Researcher: The target is a DUF6792 domain-containing protein from Priestia, and the binder is a 69-residue minibinder.

Target: MQNKSLLSDSLRNKLTQLEYKGLKGKEAKITKLFKEEMGEKPPKFEIYTSEEIGVGQASGFDGAAIHFYDKERKINQVYYIFRGTEPKKDFGDVVYDALGIGVGKQNTQIDDAQEMYDVVETNINRQVKGSSLKVERYGDGHSLGGNLISTLALLKKILLT

Starting design: MKSSESVVERSFRLTFPADTSAKEIKREYLRVFLENAGTPEEAFEQLEGTRVSQTEDTIEIVLTLRFPQ

Modelled complex:
């Protein structure tokens, strides 16, 4: 099996930029971008947004996940796209703590990212229950979003130390 | 109008077998910041984006840092 993302780096970048405007209801736009970049129709996909899940309203966290699932094409991939907003100072302290640089402080945007991840993964596990296809996970973010993705990856690989 | 200063983006790729310990991943991640910025705070301010890919066999983290030219 080729261990490679369905989405090219270019397409992942374009979807990350589209997330600034929100991915809710953007199935047609995502389909169009996929066709333009990949030359074919995308597999079936589901979109999850922090808005629909009900996280991030108070913290400023904003995120989306796109789950591509196609048994025939042997595709089971989820793409997380996270961004955070201000304040930068509070975000930095939590990232430093996750890296072992600072004292252990909590950041509400990181907590919301973890909650969104857990909700999305629960829905994916329910959707693909009984499938032999393991879920492959991809994450993108930039500026504050990049820090959220880095922190989430470390937290989910380890329990927060 | 905001400044139109030139910046250079540089990406650092960290690739691990999927069963790599979280401690080792964290250590290598921190090393990128230590090698490319004067302080962790400066490296954090330079972090433009993060790309994570976790497959059955590998975990890949690509860090994109911005540097003034």
């Amino acid at each position: 099996m080729q261990n490679k993302s369905l989405l090219s780096d270019s397409l992942r970048n374009k979807l990350t930029q589209l997330e600034y405007k929100g991915l809710k209801g953007k199935e047609a736009k995502i389909t169009k971008l996929f066709k333009e970049e990949m030359g074919e129709k995308p597999p079936k996909f589901e979109i999850y947004t922090s808005e629909e899940i009900g996280v991030g309203q108070a913290s400023g966290f904003d995120g989306a996940a796109i789950h591509f699932y196609d048994k025939e094409r042997k595709i089971n991939q989820v793409y997380y796209i996270f961004r955070g907003t201000e304040p930068k100072k509070d975000f930095g302290d939590v990232v430093y703590d996750a890296l072992g640089i600072g004292v252990g402080k909590q950041n509400t945007q990181i907590d919301d990212a973890q909650e969104m991840y857990d909700v999305v993964e629960t829905n994916i596990n329910r959707q693909v229950k009984g499938s032999s296809l393991k879920v492959e996970r991809y994450g993108d973010g930039h500026s504050l979003g990049g820090n959220l993705i880095s922190t989430l990856a470390l937290l989910k690989k380890i329990l927060l130390t | 109008m905001k400044s139109s200063e030139s910046v250079v983006e540089r990406s650092f790729r960290l690739t691990f077998p999927a069963d790599t310990s979280a401690k080792e991943i964290k250590r290598e991640y921190l090393r990128v910041f230590l090698e490319n910025a004067g302080t962790p705070e400066e490296a954090f301010e330079q972090l433009e984006g993060t790309r994570v890919s976790q497959t059955e066999d590998t975990i890949e983290i690509v860090l994109t840092l911005r540097f003034p030219q």

How does the binder sit?

Modeller: Its second strand pairs backbone to backbone with the target from Arg137 to Ser143, while its helices lie against target residues including Tyr96, Leu99 and Lys157. All structures and outcomes here are computed, not measured.

Researcher: Take A22G+G49S. Binder Ala22 rests on target Ile158, and Gly49 only grazes the target around His142.

Modeller: Predicted binding is stronger, and this mutant becomes the parent sequence. Ser49 packs against target His142, while Gly22 makes little contact. Serine may fill a small gap, though either substitution could be responsible.

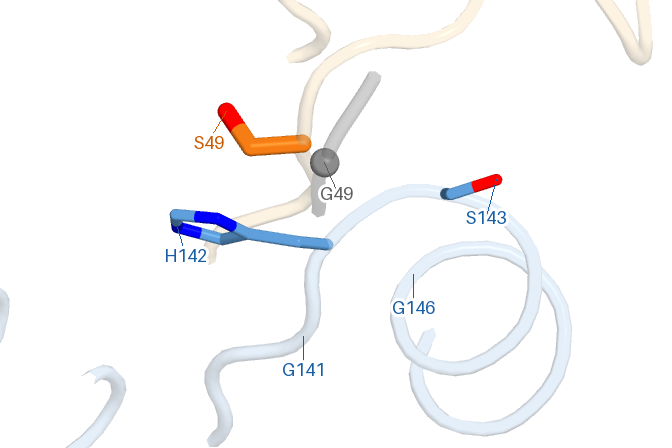
G49S near target His142 and Ser143, with the old side chain gray, the new one orange and target residues blue. The close-ups each come from a single predicted structure, whose polar contacts are dashed; some don't hold up in repeat predictions, and the text doesn't count them.

Researcher: What about S49N+R51W? Ser49 has that histidine contact, and binder Arg51 forms salt bridges with target Asp9 and Asp140 and a hydrogen bond with Asn13.

Modeller: Predicted affinity is far lower, and no reliable pose emerges. Tryptophan cannot pair with the acids, which is a plausible cause, though Asn49 may contribute.

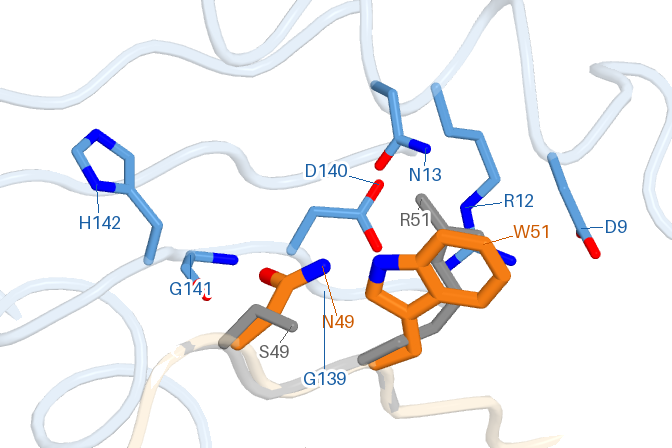
R51W and S49N with target Asp9, Asp140 and His142.

Researcher: And L47K+R51N? Binder Leu47 lies against target Gly146 and Asn147, and Arg51 bridges the aspartates.

Modeller: Computed binding goes down sharply, again with no trustworthy pose. Asparagine lacks arginine's reach and charge, and lysine may put a charge where a nonpolar chain fits.

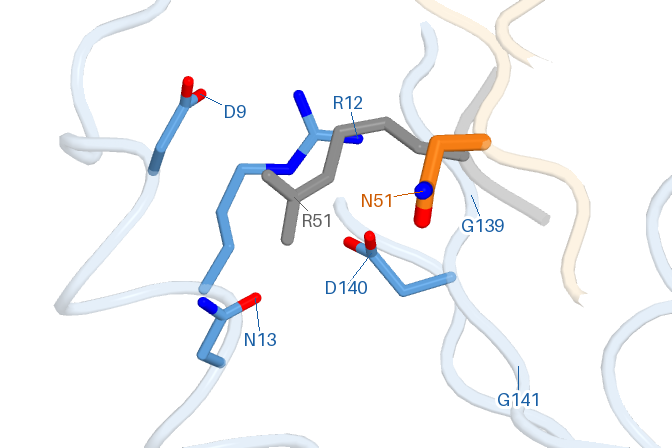
R51N laid onto the parent's pose, near target Asp9, Arg12 and Asp140.

Researcher: In I25A+E48I, binder Ile25 packs against target Leu154 and Lys157, and Glu48 pairs with target Ser143 through the backbone.

Modeller: The pair is predicted to impair binding severely. Ile48 keeps the backbone bond, but Ala25 hardly reaches target Leu154. Lost hydrophobic packing is a likely reason, although the substitutions are not separated.

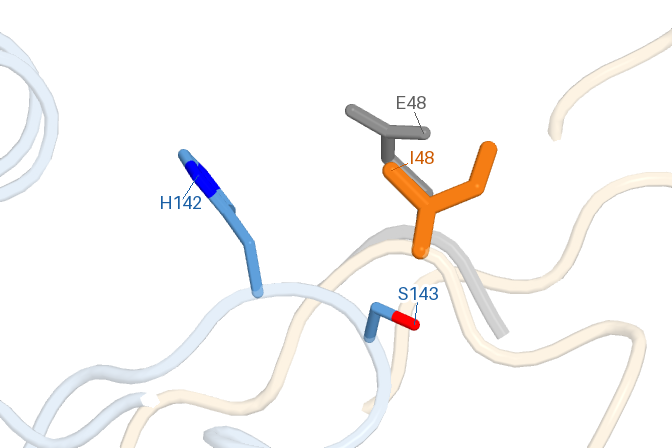
E48I beside target His142 and Ser143.

Researcher: How does D57F+E60D fare? Neither binder residue has a lasting target contact.

Modeller: Predicted affinity is about the same, so the parent sequence stays. Phe57 settles on target Asn3 to no evident benefit, and Asp60 stays clear of the target.

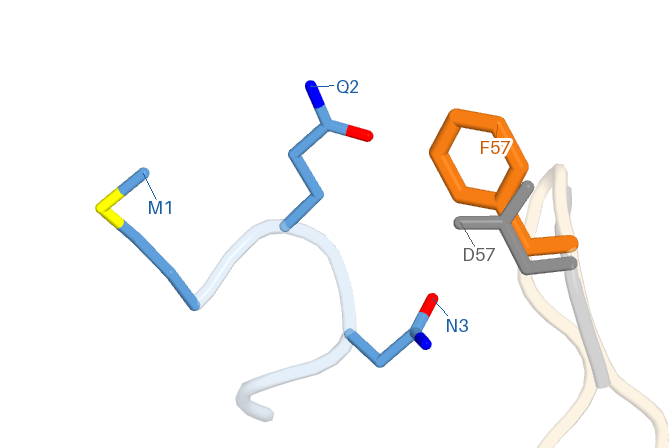
D57F near target Met1, Gln2 and Asn3.

Researcher: What does K26F do? Binder Lys26 leans on target Leu99.

Modeller: Predicted binding is much weaker. Phe26 touches target Ala98, Leu99 and Leu152, but the binder shifts, and its Tyr29 loses target Ser150 and Leu154. The rigid ring seems to fit only at the expense of neighboring contacts.

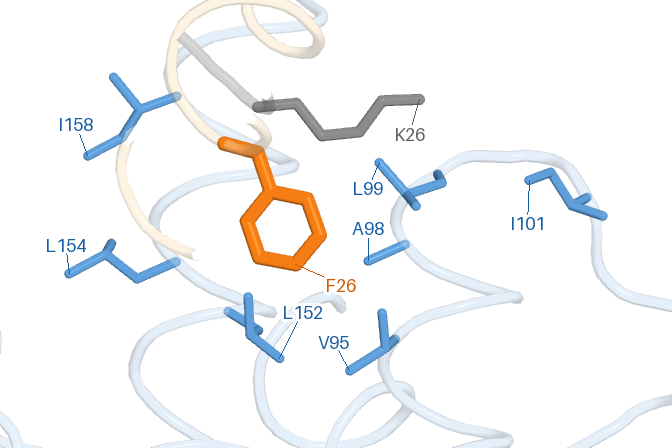
K26F among target Ala98, Leu99 and Leu152.

Researcher: Consider Y29N+R51W. Binder Tyr29 sits on target Ser150 and Leu154, and Arg51 holds its salt bridges.

Modeller: This is computed to be highly unfavorable, with no dependable pose. It probably removes aromatic packing and charge pairing together, so the blame cannot be divided.

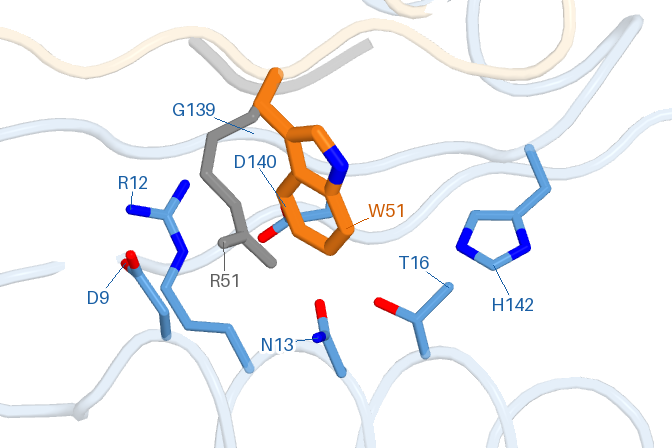
R51W laid onto the parent's pose, near target Asp9, Asn13 and Asp140.

Researcher: And L47M alone, where the binder's leucine meets target Gly146 and Asn147?

Modeller: Computed binding goes up, making this the parent sequence. Met47 touches the same residues, and its flexible, unbranched chain may follow that surface better. Elsewhere, binder Asp57 gains a hydrogen bond to target Asn3, and binder Thr50 loses one to Ser150.

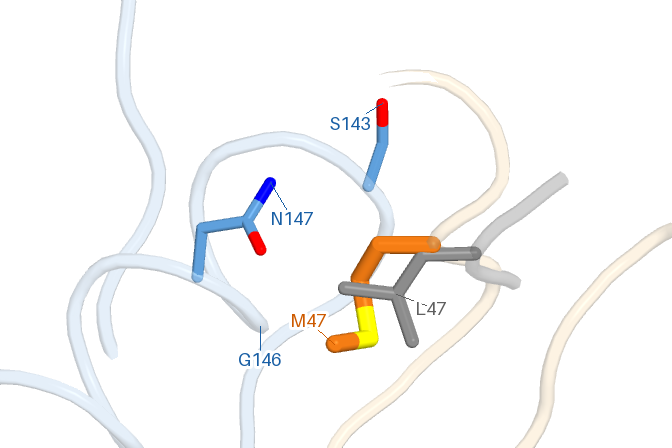
L47M against target Gly146 and Asn147.

Researcher: In D19T+T50A, binder Asp19 just brushes target Lys157. Thr50 pairs with target Gly141, hydrogen-bonds to the Gly146 backbone and packs on Gly146, Ile149 and Ser150.

Modeller: Predicted binding is essentially unchanged, and neither substitution is kept. Thr19 has no stable contact, while Ala50 retains only the backbone pairing and the packing on target Gly146. The threonine side chain at 50 appears dispensable.

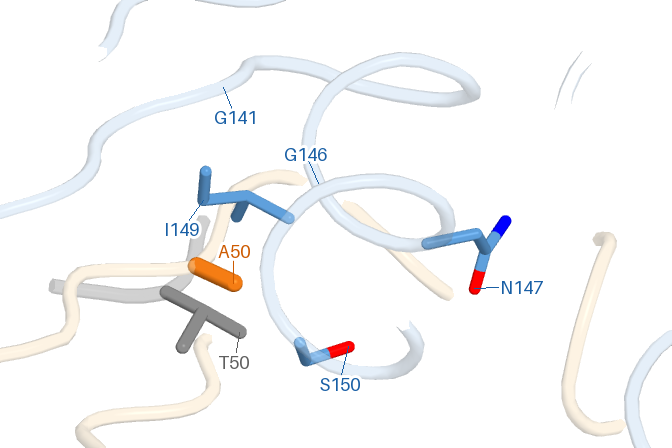
T50A near target Gly141, Gly146 and Ser150.

Researcher: G22A+M47L restores two starting residues. Binder Gly22 skims target Lys157 and Ile158, and Met47 covers Gly146 and Asn147.

Modeller: Predicted affinity is much lower. Ala22 presses on target Lys157 and Ile158, and the backbone hydrogen bonds from binder Ala18 and Thr20 to Lys157 disappear. Leu47 loses target Gly146 but gains a backbone bond to Lys88. Alanine may crowd the loop away, on top of the cost of giving up methionine.

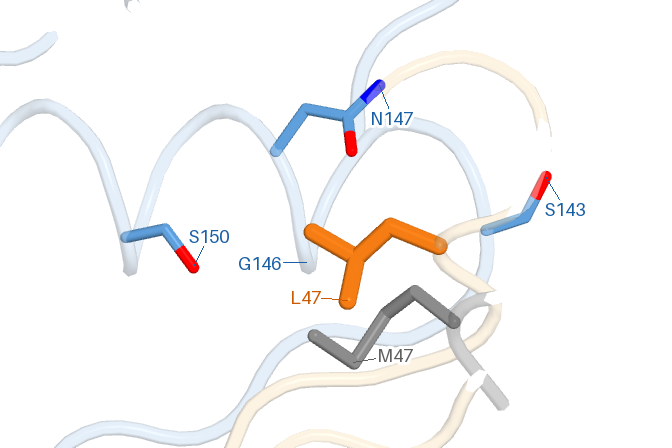
M47L beside target Gly146 and Asn147.

Researcher: What of Y29V+R51N? Binder Tyr29 hydrogen-bonds to target Ser150 and packs on Leu154, while Arg51 engages Asp9, Asn13 and Asp140.

Modeller: Computed binding goes down steeply. Val29 touches target Leu99 and Leu154 but loses Ser150, and Asn51 manages only a hydrogen bond to Asp140. Every mutant lacking Arg51 so far fares badly, which suggests the salt bridges matter, though each carries a second substitution.

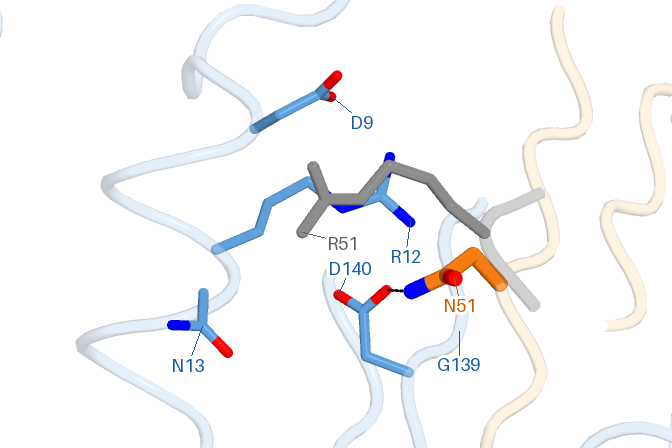
R51N with target Asp9, Asn13 and Asp140.

Researcher: Then Q54S+I59V. Binder Gln54 pairs with and packs against target Arg137, and Ile59 touches target Lys157.

Modeller: Predicted affinity hardly moves, so the parent sequence stands. Ser54 keeps both interactions, suggesting that a long side chain is unnecessary. Val59 and binder Thr20 lose their contacts with target Lys157 at no clear net cost.

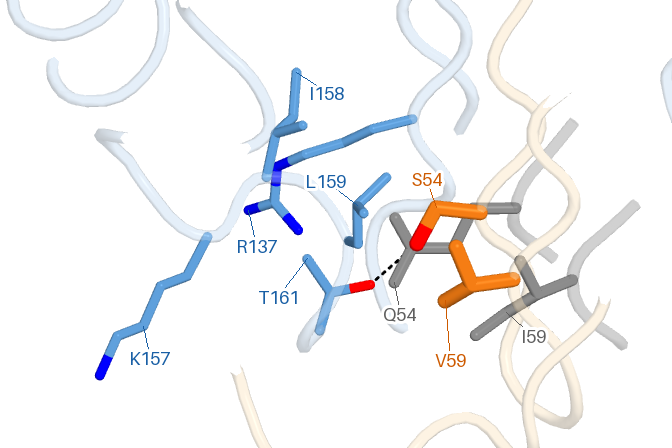
Q54S and I59V near target Arg137 and Lys157.

Researcher: And Q54L+T55D? Gln54 has that Arg137 pairing, and binder Thr55 rests on target Glu136.

Modeller: This mutant is predicted to impair binding greatly, and its placement is uncertain. Asp55 could be repelled by target Glu136, though the leucine may also fit poorly.

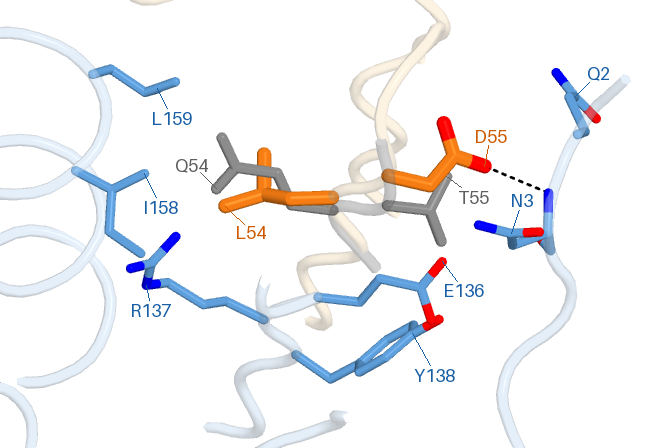
Q54L and T55D near target Glu136 and Arg137.

Researcher: What happens with D57Q, given binder Asp57's hydrogen bond to target Asn3?

Modeller: Computed binding stays level, and the aspartate remains. Gln57 scarcely meets target Asn3, so that bond is probably worth little.

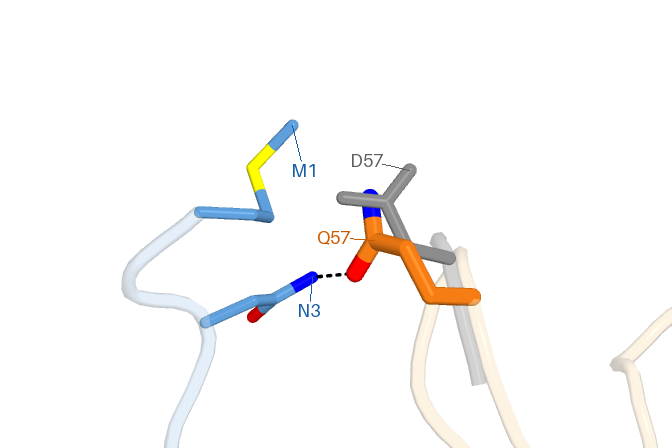
D57Q near target Met1 and Asn3.

Researcher: Take I25M+T50A. Binder Ile25 lies on target Leu154 and Lys157, and Thr50 contacts Gly141, Gly146, Ile149 and Ser150.

Modeller: Predicted binding is stronger, and both substitutions enter the parent sequence. Met25 keeps the same partners, and Ala50 keeps target Gly141 and Gly146. Since T50A makes no difference alongside D19T, methionine is the likelier source, perhaps through a closer fit, but no mutant isolates it.

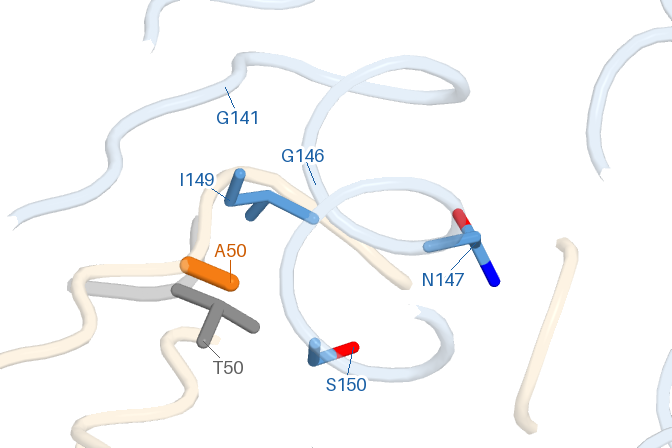
T50A beside target Gly141, Gly146 and Ile149.

Researcher: How about V7S+E45K? Neither binder residue is in steady contact with the target.

Modeller: Predicted affinity is similar, and the parent sequence is retained. The new side chains also find no lasting partner, which may explain why even a charge reversal is tolerated.

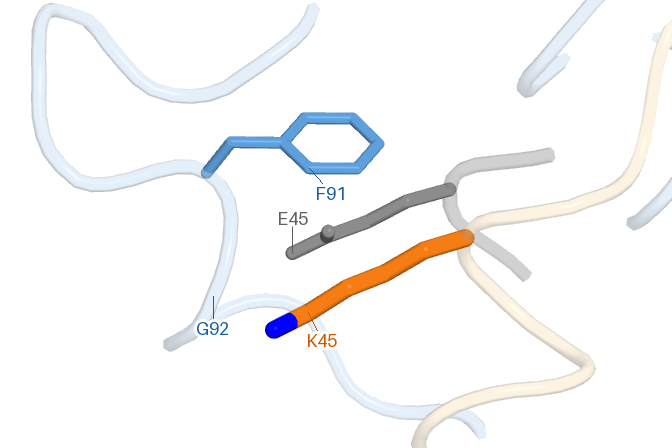
E45K with target Phe91 and Gly92.

Researcher: And D57E, lengthening the binder acid that bonds to target Asn3?

Modeller: There is no real change in computed binding, so it is not adopted. Glu57 loses that bond, consistent with a permissive position at the rim.

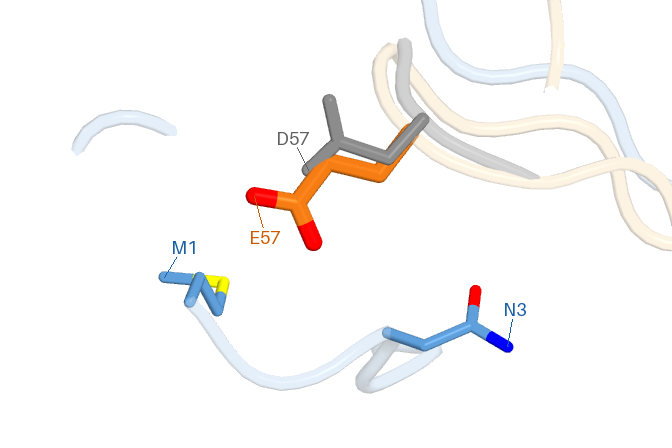
D57E near target Met1 and Asn3.

Researcher: What about K26L? Binder Lys26 now hydrogen-bonds to the backbone of target Leu99 and packs on Leu99 and Ile158.

Modeller: It is computed to be strongly unfavorable. The pose shifts, and Leu26 meets target Leu159 instead. Binder Ala18 and Thr20 lose their bonds to target Lys157, and binder Met25 leaves Leu154. Since phenylalanine also displaces the binder, lysine's slender chain and polar tip may help position the helix.

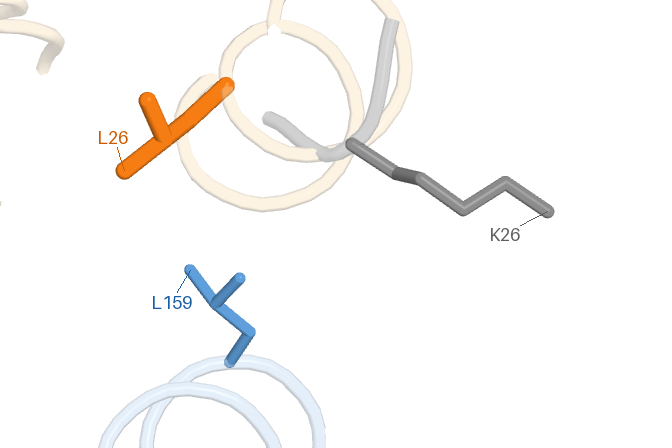
K26L near target Leu159, with the old binder laid onto the new pose.

Researcher: Which design comes out best overall?

Modeller: The one carrying A22G+I25M+L47M+G49S+T50A. Its predicted binding is far stronger than the starting design's, and its interface is modelled with confidence.

Final design: MKSSESVVERSFRLTFPADTSGKEMKREYLRVFLENAGTPEEAFEQMESARVSQTEDTIEIVLTLRFPQ

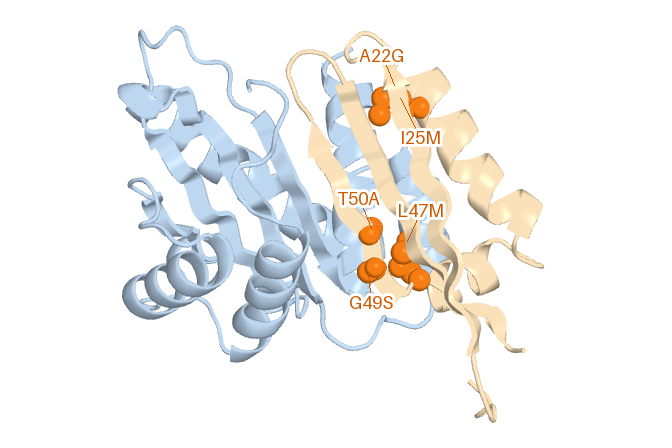
The whole final complex, with the target pale blue, the binder pale orange and side chains that differ from the start as orange spheres.

Researcher: So what does this target want from a binder?

Modeller: The predictions favor a strand whose residues 48, 50, 52 and 54 pair with the target backbone, with Arg51 reaching target Asp9 and Asp140. Small side chains suffice at binder positions 49, 50 and 54.

Around the strand, they favor flexible nonpolar packing: Met47 on target Gly146 and Asn147 and, less certainly, Met25 on Leu154 and Lys157. Binder Tyr29 offers a ring and hydroxyl to target Leu154 and Ser150, binder Lys26 reaches the Leu99 backbone, and binder Gly22 may leave room for the preceding loop to bond with Lys157. Binder positions 7, 45, 57 and 60 look tolerant.

The clearest thing to avoid is a bulky hydrophobic replacement for Lys26. On the evidence of paired substitutions, the predictions also disfavor losing Arg51, shrinking residues 25 or 29, putting a charge at 47, and placing an acid at 55 beside target Glu136.